Student: How can a small protein grip a helical surface where charged lysine and glutamate side chains sit among alanines, a leucine and a tryptophan? The target is a bacterial glycine cleavage system transcriptional repressor, and the starting design is a 64-residue minibinder.

Target: MQNLLVISALGDDRPGIVDELTQAVADCGCNVSESRMSVLGGEFAIILLLSGNWGAVAKLEAQLPKLQSQMGLLLTSKRTEQREFKRQMIAYEVEVVAMDHPGIVRDISGFFSSRQINIENLQTSNYAAAHTGAPMFAMQMNISIPADLSIGSLRGEFMDLCDELNLDAMLAPIK

Starting binder: SLTEEQAEELFEMIFEELENIDDDELEAPIRDPDGKPVKLIIKGDNGWLIFEDGKVMYERRVRR

This is the structural model for those sequences.
Amino acid sequence: MQNLLVISALGDDRPGIVDELTQAVADCGCNVSESRMSVLGGEFAIILLLSGNWGAVAKLEAQLPKLQSQMGLLLTSKRTEQREFKRQMIAYEVEVVAMDHPGIVRDISGFFSSRQINIENLQTSNYAAAHTGAPMFAMQMNISIPADLSIGSLRGEFMDLCDELNLDAMLAPIK
Amino acid sequence: SLTEEQAEELFEMIFEELENIDDDELEAPIRDPDGKPVKLIIKGDNGWLIFEDGKVMYERRVRR
């Protein structure tokens, strides 16, 4: 029987930390099926979705307190299950670029959440415009849109919001 | 629930791992095959699985 475990890890970034963590997972007989990792500020952060039989996952769960101590990480875990969807969902990506100002993430995420559209992934960055040095903001999201929702209407409403907020935005399907 | 065979197999794997890193203590929350919480405790050659209902499975490693 397939067992699924989500692990998150947070701590000081250092070389080899991903290798050490994934080796410990493999040593227990677990497989990494999904992962997301970033270095943000001086901190390392990773989320892993793991699979294995009950014994492999139980062994890993048993080792987590020692791994946390040995690696200097804050580790948490939760058993989980494969997602079931009641509706057919279509993946879309959203890209936003604008001169940086407070509230962009809140406004955009609020637009989708008010329409019951799940945000599957979100990442942002700040940078200086190449010629002017102006403070810029960039955001990329993956979202799940029910197939029976009018995409033309949604896109129109989204672009109107972005125009009001002076955001350069794109909404397009991901295959 | 957890069978005696599953418990023995888990204890064996954990005892071996602690031996490999020259350690003799472990305390960790785990889940049984039904997803119910179980507390695993290892001290020296002794191991315990403590279940929500108060049931305890015990194993003592005999090294030979």
């Amino acid at each position: 029987m397939q067992n699924l475990l989500v692990i998150s890890a947070l701590g000081d970034d250092r070389p080899g930390i991903v290798d050490e963590l994934t080796q410990a997972v493999a040593d227990c007989g677990c497989n990494v099926s999904e992962s997301r990792m970033s270095v943000l500020g001086g901190e390392f952060a990773i989320i892993l979705l793991l699979s294995g039989n009950w014994g492999a996952v139980a062994k890993l769960e048993a080792q987590l307190p020692k791994l946390q101590s040995q690696m200097g990480l804050l580790l948490t875990s939760k058993r989980t299950e494969q997602r079931e969807f009641k509706r057919q969902m279509i993946a879309y990506e959203v890209e936003v670029v604008a001169m940086d100002h407070p509230g962009i993430v809140r406004d955009i995420s609020g637009f989708f959440s008010s329409r019951q559209i799940n945000i599957e992934n979100l990442q942002t960055s700040n940078y200086a415009a190449a010629h002017t040095g102006a403070p810029m903001f960039a955001m990329q999201m993956n979202i799940s849109i029910p197939a029976d929702l009018s995409i033309g209407s949604l896109r129109g409403e989204f672009m109107d919001l972005c125009d009001e907020l002076n955001l350069d935005a794109m909404l397009a399907p991901i295959k | 629930s957890l069978t005696e065979e599953q418990a023995e197999e888990l204890f064996e794997m954990i005892f071996e791992e602690l031996e490999n890193i020259d350690d003799d203590e472990l305390e960790a929350p785990i889940r049984d095959p039904d997803g119910k919480p179980v507390k695993l405790i290892i001290k020296g050659d002794n191991g315990w699985l403590i279940f929500e209902d108060g049931k305890v499975m015990y194993e003592r490693r005999v090294r030979r």

Tutor: A binder has to cover nonpolar surface while leaving charged groups with water or a polar partner. All the structures and binding effects we discuss are predicted by computation, not measured in a laboratory. Each trial is compared with the baseline, the best design so far.

Student: The first trial edits the binder with Q6→N and M13→Q in the first helix, and R31→P in the first strand. What happens?

Tutor: It ranks lower, so the start remains the baseline. Neither design has a reliable placement on the target, which leaves no contacts to explain the difference.

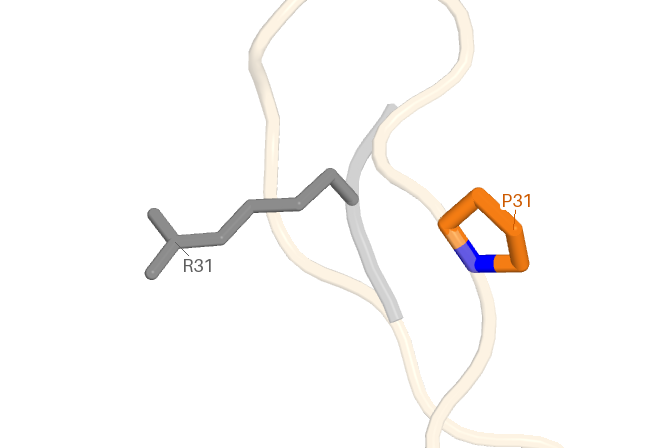
R31→P, with the old binder laid onto the new pose; old side chains are gray, new ones orange and target residues blue, though none is close enough to appear here. In every panel, a dashed line is a polar contact in that particular model; the text follows the consensus of the predictions, so the two can differ.

Student: What about L2→V, in the binder's opening loop?

Tutor: The rank is about the same, and the edit is not kept. V2 is modelled against the target's W54, whereas L2 could not be placed with confidence, but that contact brings no clear advantage.

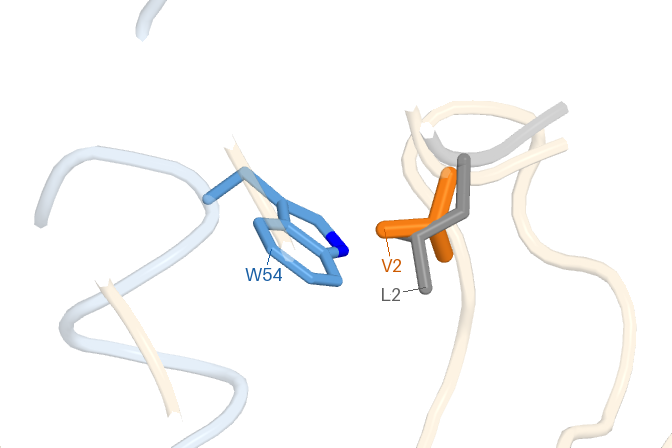
L2→V beside target W54.

Student: And E17→Q in the first helix, with L26→V and R31→F in the first strand?

Tutor: That combination underperforms in silico and is dropped. The binding arrangement is uncertain both before and after, so contacts offer no explanation.

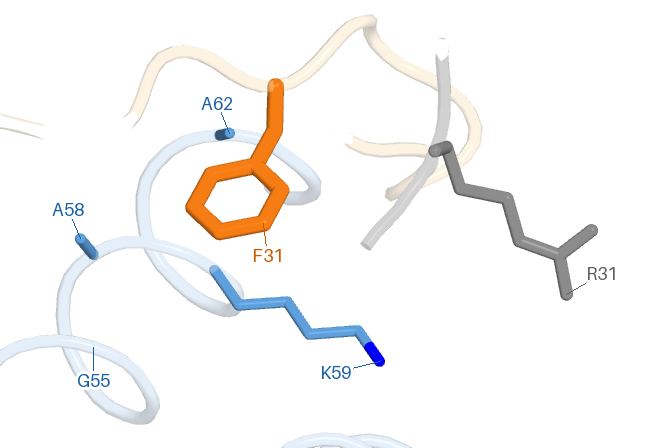
R31→F near target A58, K59 and A62, with the old binder laid onto the new pose.

Student: What does E17→F do alone?

Tutor: Predicted binding is far stronger, and this becomes the baseline. The design with E17 has no dependable placement, but F17 rests against target Q63, K66 and L67. The ring probably covers the leucine and the carbon stems of the glutamine and lysine, where a glutamate's charge would be costly to bury.

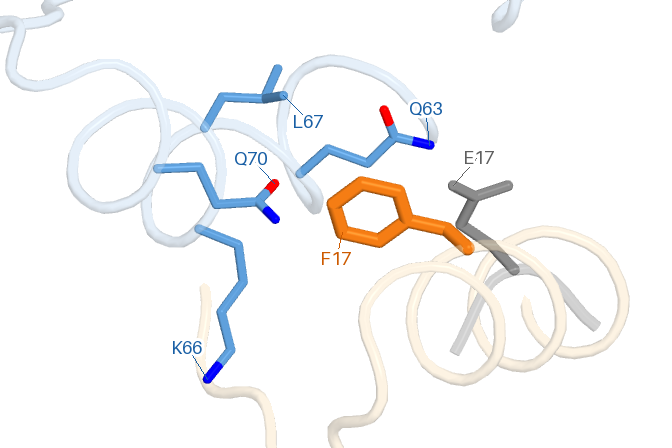
E17→F with target Q63, K66, L67 and Q70.

Student: Next come Q6→E and M13→A, plus L40→I in the second strand.

Tutor: The variant ranks far lower and is discarded. In the baseline, binder Q6 lies against target W54, M13 meets target K59, and L40 grazes target A62. Afterward the placement becomes uncertain, and this trial cannot tell us which edit is responsible.

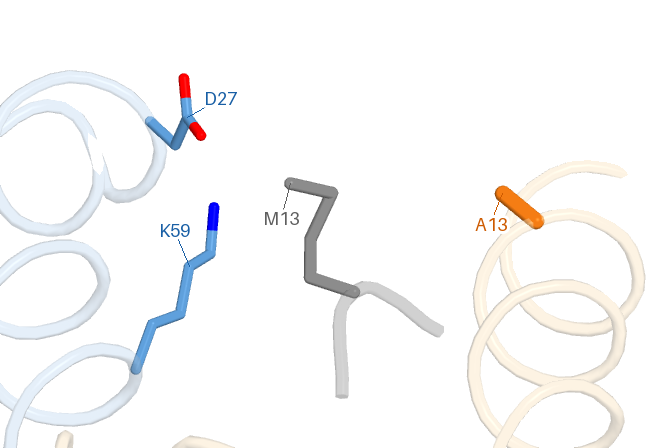
M13→A near target D27 and K59, with the variant laid onto the earlier pose.

Student: How does K43→R, also in the second strand, fare?

Tutor: Predicted binding is essentially unchanged, so K43 stays. Both side chains are positive, and neither keeps a steady contact with the target.

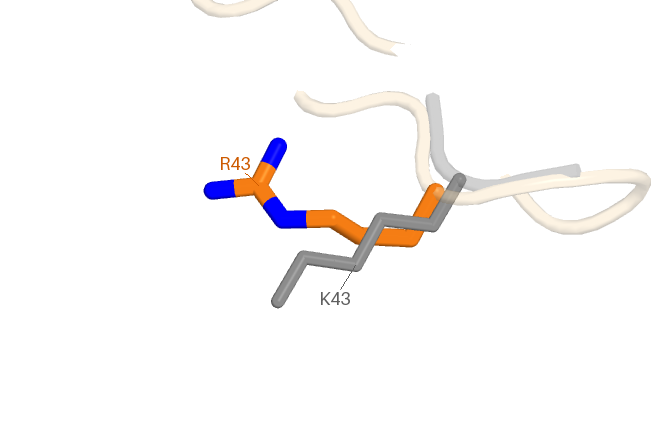
K43→R, with no target residue close enough to draw.

Student: Suppose L40→I comes with G47→A in the third strand and V62→K in a loop?

Tutor: This design ranks higher, and all three edits enter the baseline. I40 settles against target A62, which L40 only brushes, and binder L26 gains contact with that alanine too. Binder positions 47 and 62 have no lasting target contact before or after. Closer nonpolar packing around the alanine is a plausible reason, though no edit is isolated.

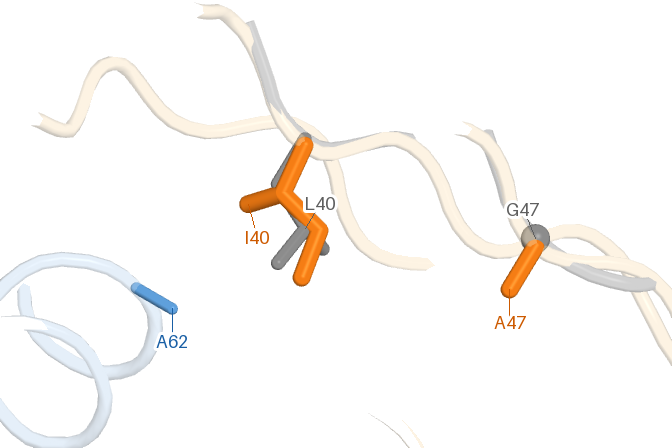
L40→I and G47→A with target A62.

Student: What about M13→A by itself?

Tutor: It is expected to be a stronger binder and becomes the baseline. A13 touches target K59 just as M13 does, so the contacts don't explain the gain. Alanine may favor the helix or relieve crowding. An edit from a losing combination can evidently help in another setting.

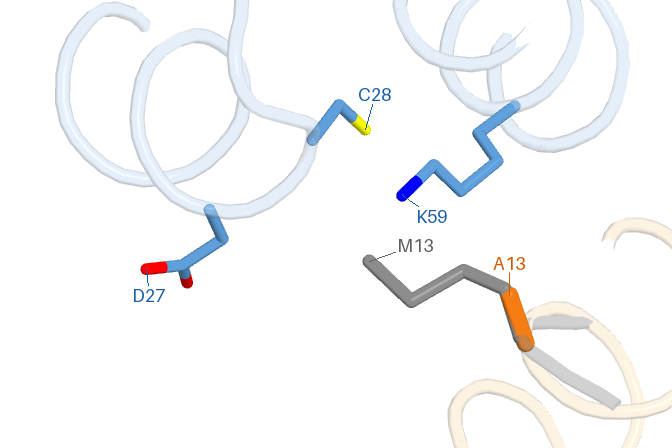
M13→A with target D27, C28 and K59.

Student: How about Q6→L, F17→I and L26→F together?

Tutor: Predicted binding is far weaker, and the baseline stands. There, Q6 meets target W54, F17 covers its patch around target L67, and L26 lies against target A62 and K66. The variant has no trustworthy placement. All the new side chains are nonpolar, which suggests that hydrophobicity alone is not enough.

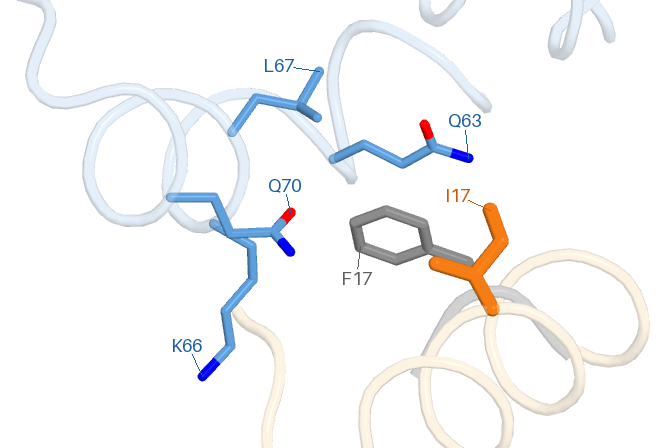
F17→I near target Q63, K66, L67 and Q70, with the variant laid onto the earlier pose.

Student: And L26→I, I30→F and R31→D, all in the first strand?

Tutor: They underperform badly in silico and are not kept. In the baseline, L26 and I30 both touch target A62, and I30 also meets target E61. Binder R31 has backbone hydrogen bonds with target W54 and E61 and leans on target R79. None of this can be assigned confidently afterward. Aspartate might repel E61, or phenylalanine might crowd the site.

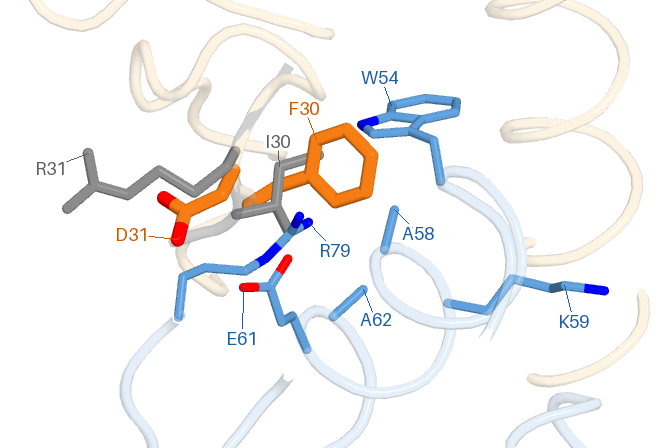
R31→D and I30→F near target W54, E61, A62 and R79, with the variant laid onto the earlier pose.

Student: What follows from I21→P in the first helix?

Tutor: A far lower rank, so I21 stays. Isoleucine sits against target K66 and Q70, while proline keeps no steady contact, and binder L26 also loses touch with K66. Proline lacks the backbone hydrogen a helix uses, so it may distort this region as well as removing packing surface.

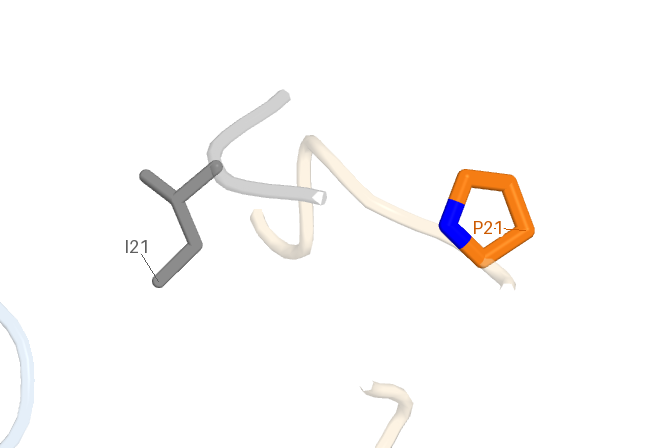
I21→P, with the old binder laid onto the new pose and no target residue close enough to draw.

Student: What about L26→Y, R31→Q and D32→I?

Tutor: That is expected to be a much weaker binder, and it is set aside. The baseline's L26 packing, R31 hydrogen bonds and slight touch of D32 on target W54 give way to an uncertain arrangement. Several contacting positions change at once, so the cause is unresolved.

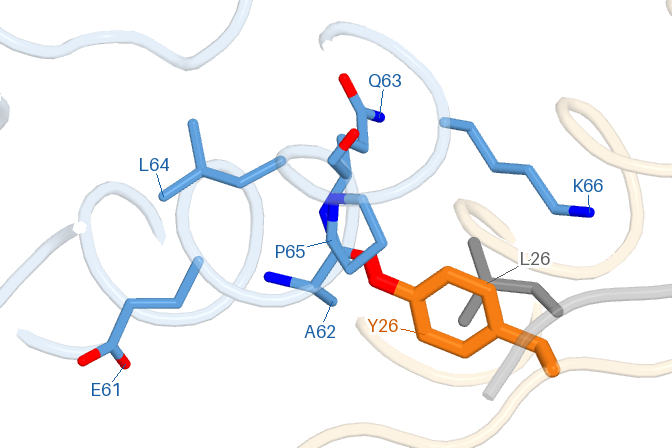
L26→Y with target E61, A62, P65 and K66.

Student: And if L26→Y comes with P29→N and D32→G?

Tutor: It too ranks far lower, leaving the baseline in place. Binder P29 and D32 only skim target E61 and W54, respectively, and the variant cannot be placed reliably. Tyrosine may be too bulky beside target A62, but losing a proline and adding a glycine could also loosen the strand.

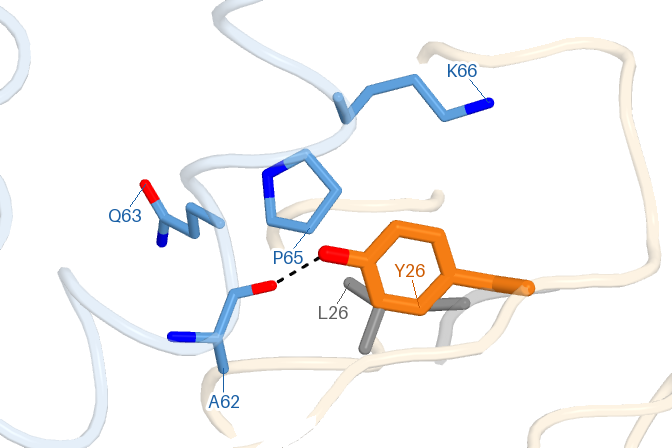
L26→Y with target A62, Q63, P65 and K66.

Student: What does E25→D do in that strand?

Tutor: It ranks about level and is not carried forward. D25 retains E25's backbone hydrogen bond with target K66 and adds a salt bridge to it, while binder I14 loses contact with target K59. These changes may offset each other, or the salt bridge may be worth little in water.

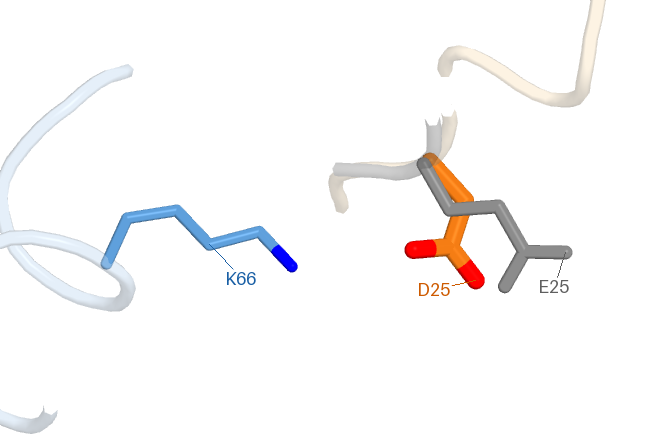
E25→D beside target K66.

Student: How do Q6→L, R31→M and the loop edit P33→L fare?

Tutor: Predicted binding is much weaker, so none is kept. All three original residues contact target W54, and the variant's placement is in doubt. Disturbing the fit around that tryptophan is a reasonable guess at the cause.

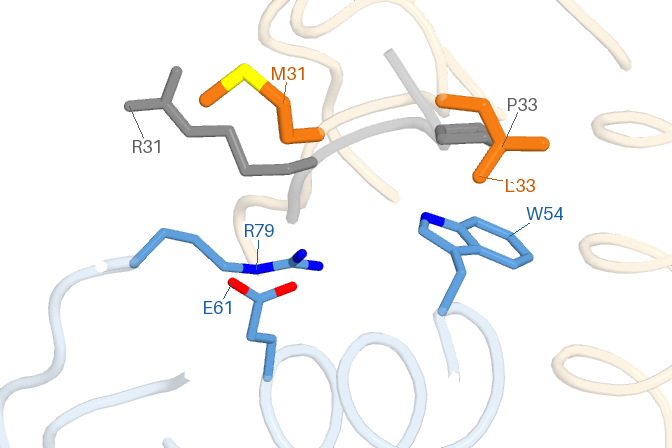
R31→M and P33→L near target W54, E61 and R79, with the variant laid onto the earlier pose.

Student: And E25→K, L26→M and D32→E?

Tutor: This set underperforms by a wide margin in silico, and the baseline holds. Binder E25 and L26 both engage target K66 beforehand, with D32 just reaching target W54; afterward no arrangement is convincing. A lysine near K66 could be repelled, but the other edits may contribute.

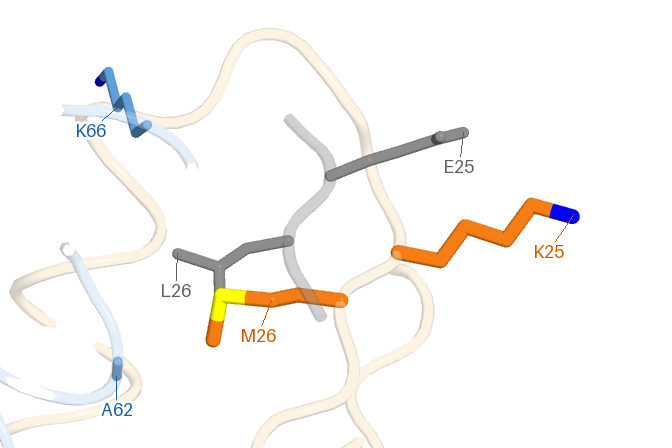
L26→M and E25→K with target A62 and K66.

Student: Which design is best overall?

Tutor: The one carrying M13→A, E17→F, L40→I, G47→A and V62→K. It ranks far higher than the start, and its interface is predicted with confidence.

Final binder: SLTEEQAEELFEAIFEFLENIDDDELEAPIRDPDGKPVKIIIKGDNAWLIFEDGKVMYERRKRR

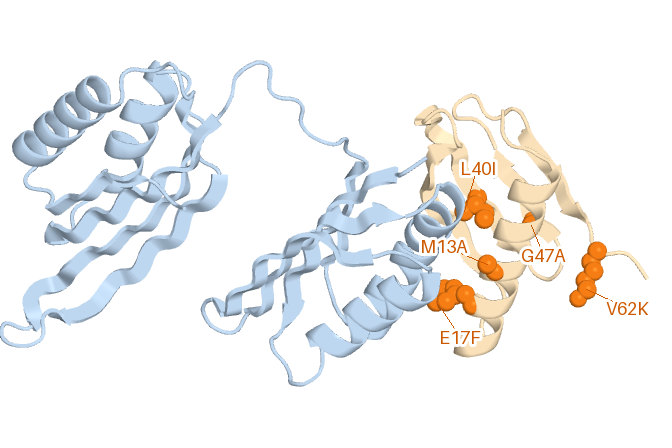
The final complex, with the target pale blue, the binder pale orange and side chains that differ from the start as orange spheres.

Student: So what does this target want from a binder?

Tutor: The predictions favor nonpolar side chains fitted against its helical face, including the lysine stems. The clearest evidence is for an aromatic F17 over target Q63, K66 and L67, and for keeping I21 against target K66 and Q70. A small alanine suits binder position 13, which joins L10 and I14 around target K59. Aliphatic binder residues I14, L26, A28, I30 and I40 surround target A62.

Polar contacts complete the modelled interface. Binder D23 forms a salt bridge with target K66, while E25 and R31 take part in backbone hydrogen bonds. Target W54 is met by binder L2, Q6, R31 and P33.

The predictions disfavor glutamate at binder position 17 and proline at 21, and show no clear reward for an added salt bridge at 25. Every combination replacing Q6, L26 or R31 ranks lower, so keeping them is prudent, although none of those edits is tested alone.